# Tuning a nanobody against a Sphingobium Mov34/MPN/PAD-1 protein

The target is a Mov34/MPN/PAD-1 family protein from an unclassified Sphingobium. Its site combines a largely hydrophobic helix face, a few strand residues, and loops carrying acidic side chains. The binder is a 113-residue nanobody.

Target sequence: MASDKDVVMAVKLSRSLYDRIICLARAEPEHEVCGLLLGNLTHITDIRPAPNVAEDASVRFEIDPAILLATHREARANRTPVVGHYHSHPNGSSAPSVADGADAGADGLLWLIVGHDDARLWRAVGQGVHNCFQTEDLILLPG

Starting nanobody: DVQLVESGGGLVQPGGSLRLSCAASESISGLHNVAWYRQGPGEQRELVAVIGRRGRTAYADSVKGRFTISRDNAKNMVYLLMSNLRPEDTAVYYCNRWTANPWGQGTQVTVSS

A model of the two together, with the target as the first chain:
């Protein structure tokens, strides 16, 4: 019999939502595209695209604080909290950059990083890549 | 591993002012957003003000025009200047980098005559 601790926790995301994130990133291939992820720690159910207000959007991202505020108000009202963010890497890598590591906290939030050919999901923890990120399994759901 | 510690709360009369401080244990110049939240008695915690790395700000409608968030990266400080305080502003106030845990102990603000 499998015990409760044998349950592998992966994060679910619909194919349609995944494809939307990819499309948003490819619409601006020379800039880091970003937005918020909504849902719970095992299921991303919605996204909130956000303007990248960083001084150099080709190599960094900064989510517009107005979008962060508005999204948290909606999340509180709808009980669909912010669980992380996504951003794209014009250099094509779906792995966290050194700058991503400098910006990360060990807070358990999800980071979906979009490269040229894929996107990978990472969890912000105090270990792993840059001592900040461990890869997280992503399960794409039909729809 | 940045810890944020709130201070500056207290008892104040309606219409009064108070400045809250959020001290970081390490440099905050690389952080994206720092935010102030509040939690009133029996209420859920709400986001009231956000400041980005470059100083962009956003405010909840309930505090817009009365509260001002600012940051001083050289001192590793974020501030919340609260003016024209009302009894409904009574809450424990928290600062945090994101909406995520962990939360500090917060600082109590009480607006009462």

All structures and outcomes here are computed rather than measured, so real binding may differ. Numbering is sequential along each chain and follows no antibody scheme.

At the start, the binder's CDR1 sits against target F61 and D103, CDR2 reaches from target V53 to L69, and CDR3 meets target L36, L68 and the backbone around A104.

## 1. H32N

With H32N in CDR1, the binder is predicted to bind the target far more readily. The histidine already hydrogen bonds to target D103 and the backbone of F61. Asparagine keeps both links, adds a backbone hydrogen bond with D103, and rests against E62 in place of F61. Binder L31 also settles against D103.

The smaller amide probably fits the hydrogen bonding geometry between these target segments better than a ring does. This mutant becomes the working design.

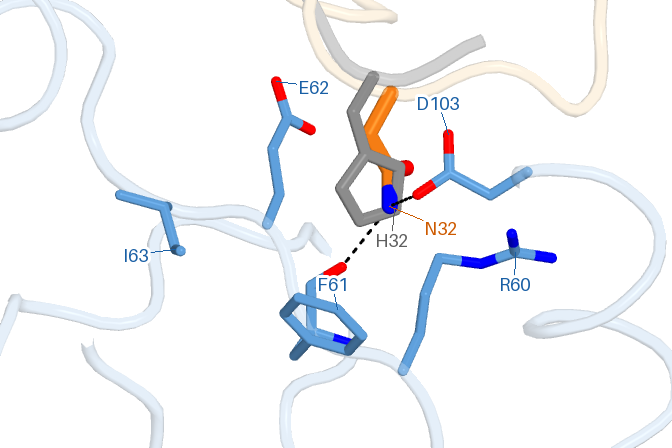
H32N beside target F61, E62 and D103, with the old side chain in gray, the new one in orange and target residues in blue. Dashes in these pictures mark polar contacts in a single prediction; the text counts only contacts that most of the models share.

## 2. R56I

Modelling R56I suggests poorer binding to the target. Both side chains at this CDR2 position lie against target V53 and P65, while binder W98 trades target L109 for I63. Those contacts don't clearly explain the loss. The working design keeps R56.

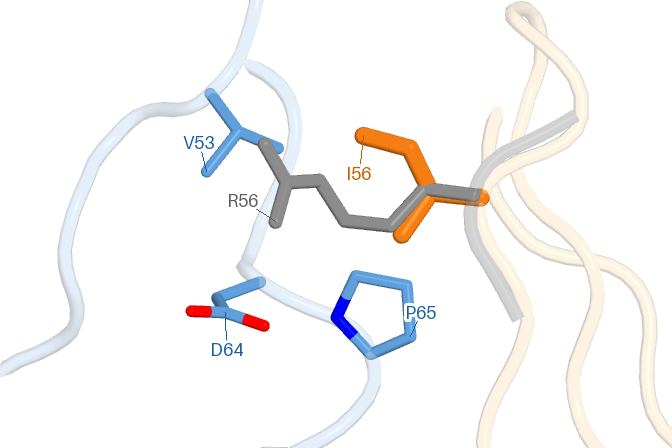
R56I with target V53, D64 and P65.

## 3. A58E

After A58E, the binder is expected to hold the target more loosely than the working design does. This CDR2 alanine sits against target P65 and A66, at the start of the helix. Glutamate keeps those contacts but brings a negative charge close to target D64. Binder R56 gains a salt bridge to D64, apparently too little to offset the repulsion or the added bulk. The swap is dropped.

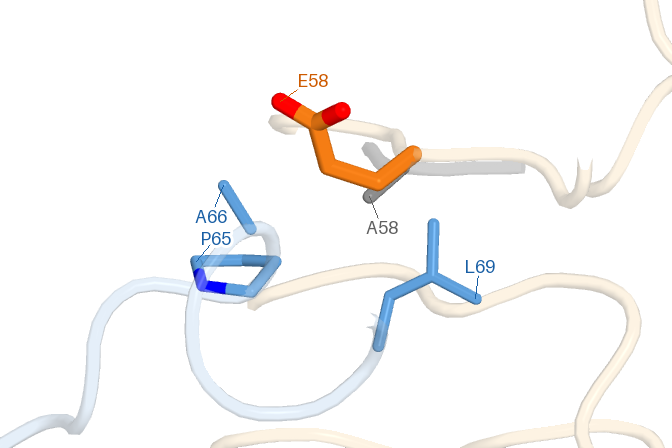
A58E next to target P65, A66 and L69.

## 4. R56E/P102Y

With R56E/P102Y, the modelled complex seems far more loosely bound. Binder E56 still touches target P65 but loses V53. In CDR3, the proline's contact with target D107 goes, and tyrosine finds no stable partner.

Elsewhere, binder T99 reaches target V82 and binder N101 bonds to the D107 backbone. However, binder N32 loses its packing against D103, R54 its salt bridge to E55, and W98 its contact with L109. Another acid near an acidic loop may be unwelcome, but neither swap can be blamed alone. Both are discarded.

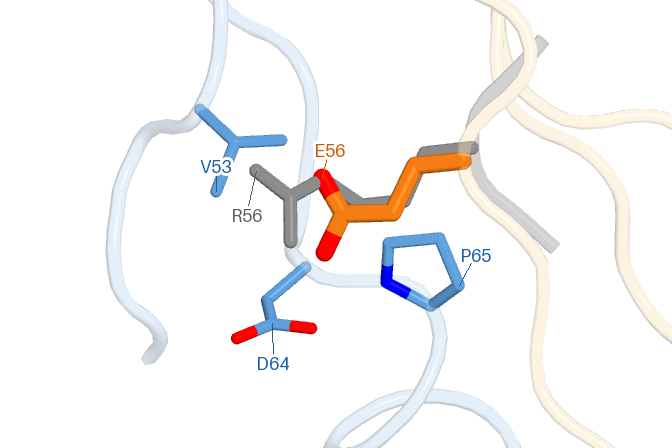
R56E with target V53, D64 and P65.

## 5. R54S

Carrying R54S, the binder is predicted to engage the target far more readily. The CDR2 arginine lies against target E55 and forms a salt bridge with it. Serine gives that up and hydrogen bonds to target E62, including through backbone. Packing is lost between binder N32 and E62, and between binder W98 and L109.

An exposed salt bridge on a flexible side chain often contributes little, and short hydrogen bonds probably anchor this loop better. The working design is now H32N/R54S.

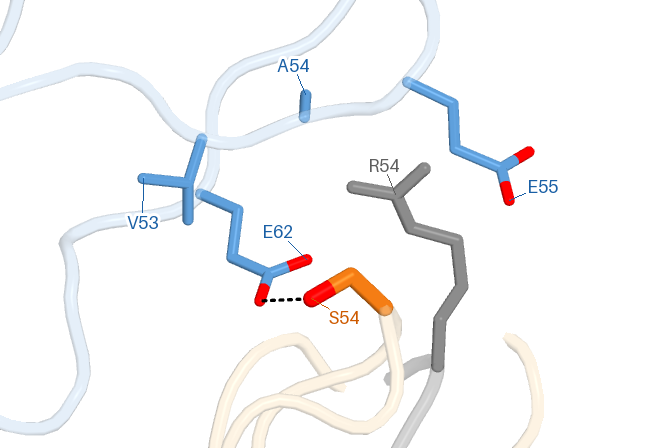
R54S among target V53, A54, E55 and E62.

## 6. G30E/R97K

Modelling G30E/R97K suggests essentially unchanged binding. In CDR1, glycine only grazes target A102 and D103, whereas glutamate leans on A102 and forms a salt bridge with target R60. In CDR3, lysine keeps the arginine's hydrogen bond to the target A104 backbone and adds one to the D103 backbone.

The cost of stripping water from these charged groups may cancel the new bonds, or the swaps may offset each other. Neither is kept.

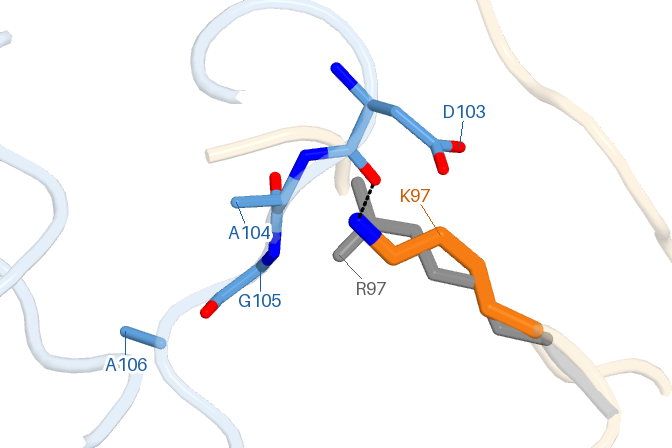
R97K beside target D103, A104, G105 and A106.

## 7. S54G

After S54G, the binder's predicted grip is looser than the working design's. Glycine loses the hydrogen bonds to target E62 and hardly reaches it, although binder W98 picks up target I63. This suggests that serine does more than remove the arginine's bulk: its hydroxyl, and perhaps its less flexible backbone, seem to matter. S54 stays.

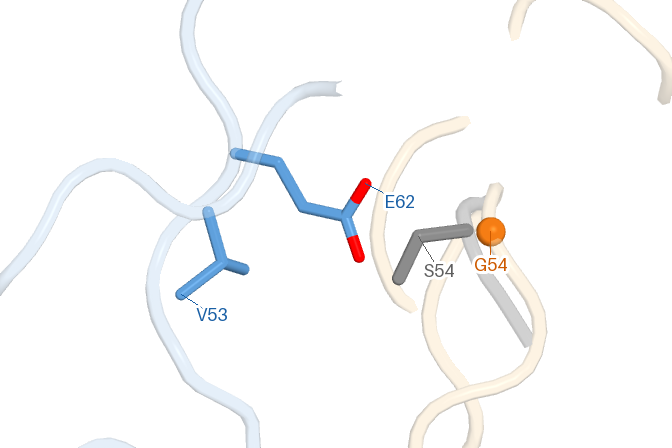
S54G with target V53 and E62.

## 8. N32K

With N32K, the computed complex looks much more loosely bound. Lysine still bonds to the target F61 backbone and lies against F61 and D103, but the hydrogen bonds to D103 disappear. A positive charge beside an aspartate sounds attractive, yet no salt bridge forms, possibly because lysine is too long for the spot. N32 is retained.

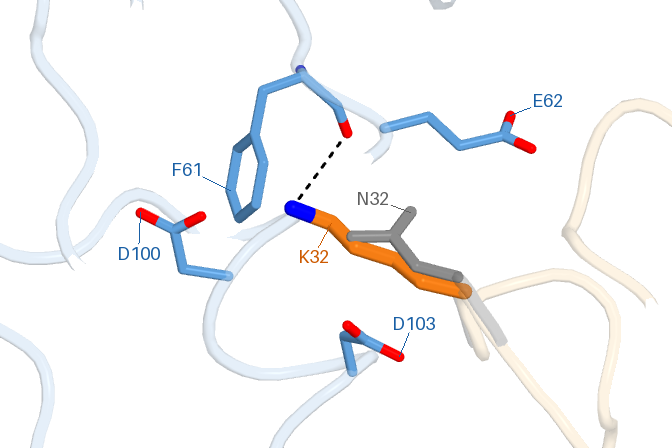
N32K among target F61, E62, D100 and D103.

## 9. W98S

Given W98S, the binder is predicted to bind about as before. The CDR3 tryptophan covers a hydrophobic patch made of target L36, L68 and V82. Serine leaves that patch and only brushes target D107 and L109, while binder A100 gains contact with L109.

Losing so large a ring at no clear cost suggests that tryptophan contributes less than it appears to, or that the loop compensates. The working design keeps W98.

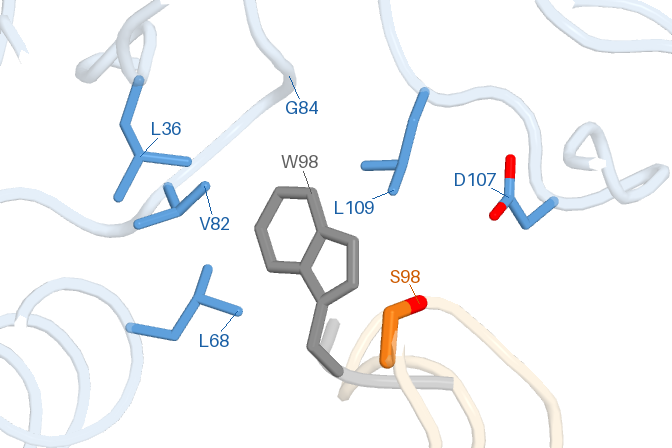
W98S with target L36, L68, V82, D107 and L109.

## 10. N32F

The prediction for N32F is far poorer binding. Phenylalanine rests against target F61 and E62, but all of the asparagine's hydrogen bonds vanish. Binder L31 also loses target D103, and binder R97 loses its bond to the A104 backbone. A new salt bridge from binder R53 to D103 does not rescue the mutant, which is set aside.

Histidine, lysine and phenylalanine all trail asparagine here, pointing to a need for compact, well-placed polar groups.

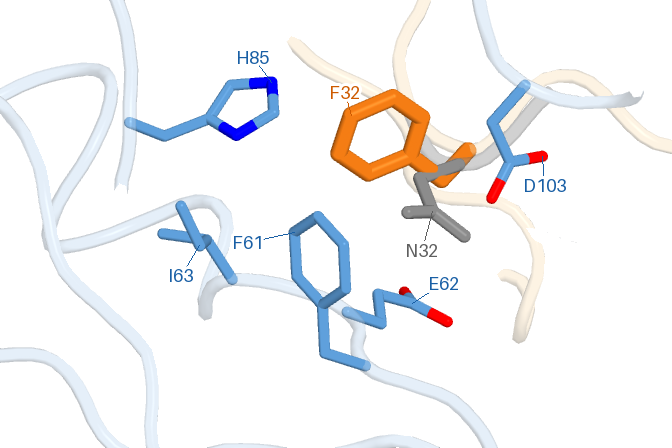
N32F among target F61, E62, I63, H85 and D103.

## 11. L31I/T57N

After L31I/T57N, the binder is expected to hold on about as tightly as the working design does. In CDR1, leucine's packing against target D103 gives way to a glancing contact with A102 and D103. In CDR2, threonine and asparagine both merely skim target P65. Both positions seem peripheral, and neither swap is carried forward.

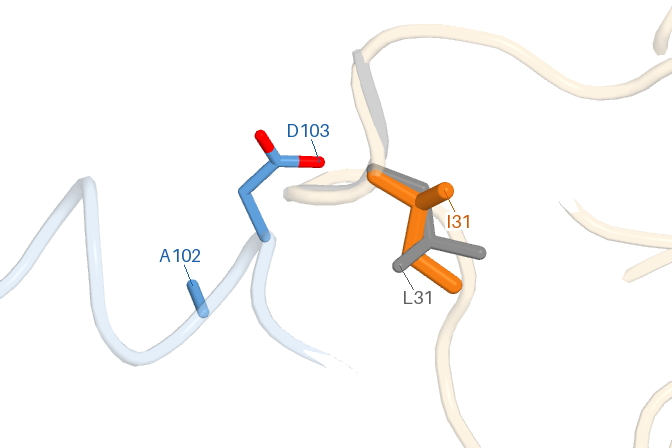
L31I beside target A102 and D103.

## 12. A58I

With A58I, the complex is predicted to be far more loosely bound. Alanine fits against target P65, A66 and L69, but the isoleucine mutant cannot be placed reliably on the target, so its contacts are unknown. Crowding against the helix is a reasonable guess, and would also fit the A58E result. A58 stays.

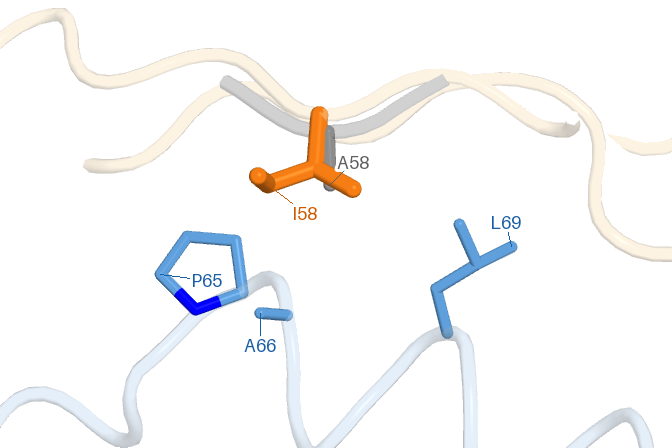
A58I with target P65, A66 and L69.

## 13. G30N/S54R

Bearing G30N/S54R, the binder is expected to bind far less readily. Binder N30 gains a backbone hydrogen bond with target R60, while the restored arginine gives up the bonds to target E62 and lies against E55 without a salt bridge. Binder N32 and E46 gain contacts with target E62 and R76, respectively.

G30N is not tested alone, but the earlier single swaps at position 54 make the lost serine the likelier cause. The pair is dropped.

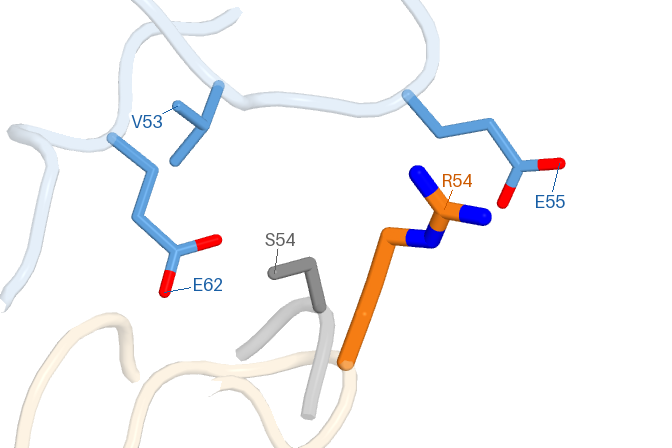
S54R with target V53, E55 and E62.

## 14. W98F/T99N

Modelling W98F/T99N suggests better binding to the target. Phenylalanine keeps the tryptophan's contacts with target L36, L68 and V82 and adds H72. Asparagine lies against V82 as threonine does, but also hydrogen bonds to its backbone. Framework residue L47 of the binder gains a backbone hydrogen bond with H72, and binder R97 exchanges its A104 bond for a salt bridge to target D107.

A smaller ring and a new polar anchor may let CDR3 seat more snugly, though the credit cannot be divided between them. Both swaps join the working design.

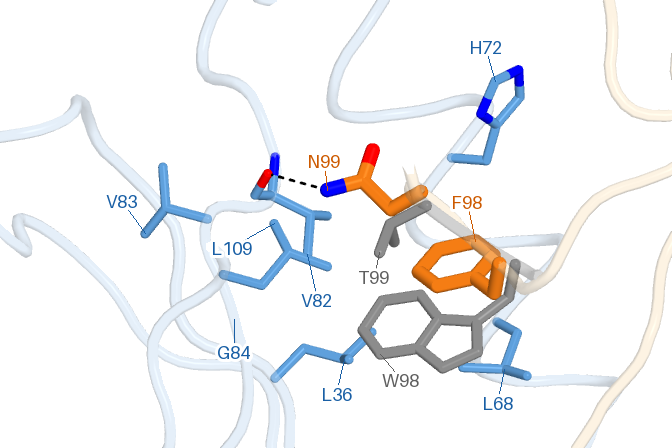
W98F/T99N against target L36, L68, H72 and V82.

## 15. R56L

After R56L, the binder's predicted hold is about as tight as the working design's. Leucine touches target V53 and P65 just as arginine does, so the positive charge appears dispensable. Isoleucine's earlier loss might reflect its branching close to the backbone, although that mutant has a different background. R56 is kept.

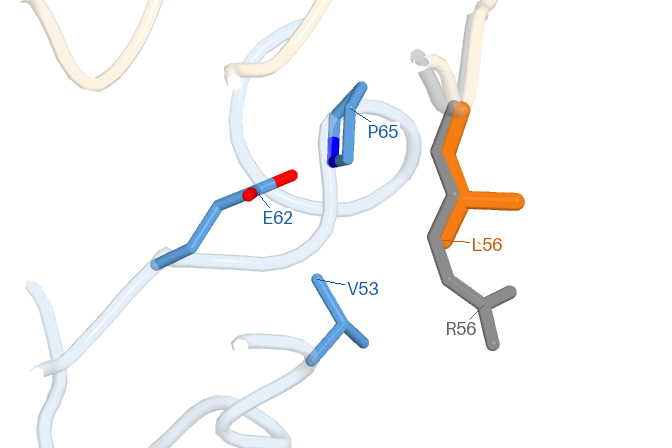
R56L with target V53, E62 and P65.

## The resulting design and what the target wants

The best design overall is H32N/R54S/W98F/T99N. It is predicted to bind far better than the start, with a confidently modelled interface.

Final sequence: DVQLVESGGGLVQPGGSLRLSCAASESISGLNNVAWYRQGPGEQRELVAVIGRSGRTAYADSVKGRFTISRDNAKNMVYLLMSNLRPEDTAVYYCNRFNANPWGQGTQVTVSS

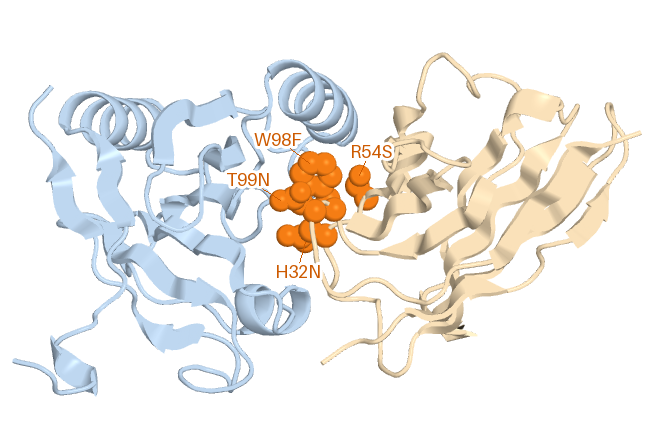
The whole final complex, with the target in pale blue, the binder in pale orange and side chains that differ from the start as orange spheres.

The predictions most clearly favor short polar side chains at two binder positions: asparagine at 32, bonding to target F61 and D103, and serine at 54, bonding to target E62. In CDR3 they favor F98 and N99 as a pair, with the ring on the target's L36, L68 and V82 patch and the amide on the V82 backbone. Binder L47, V50 and a small A58 line the target helix, while arginine or leucine at 56 covers target V53 and P65.

The predictions argue against long or aromatic residues at 32, arginine or glycine at 54, glutamate or isoleucine at 58, and isoleucine at 56, as well as the R56E/P102Y pair. Overall, they favor a close fit and well-placed hydrogen bonds over added bulk or extra salt bridges.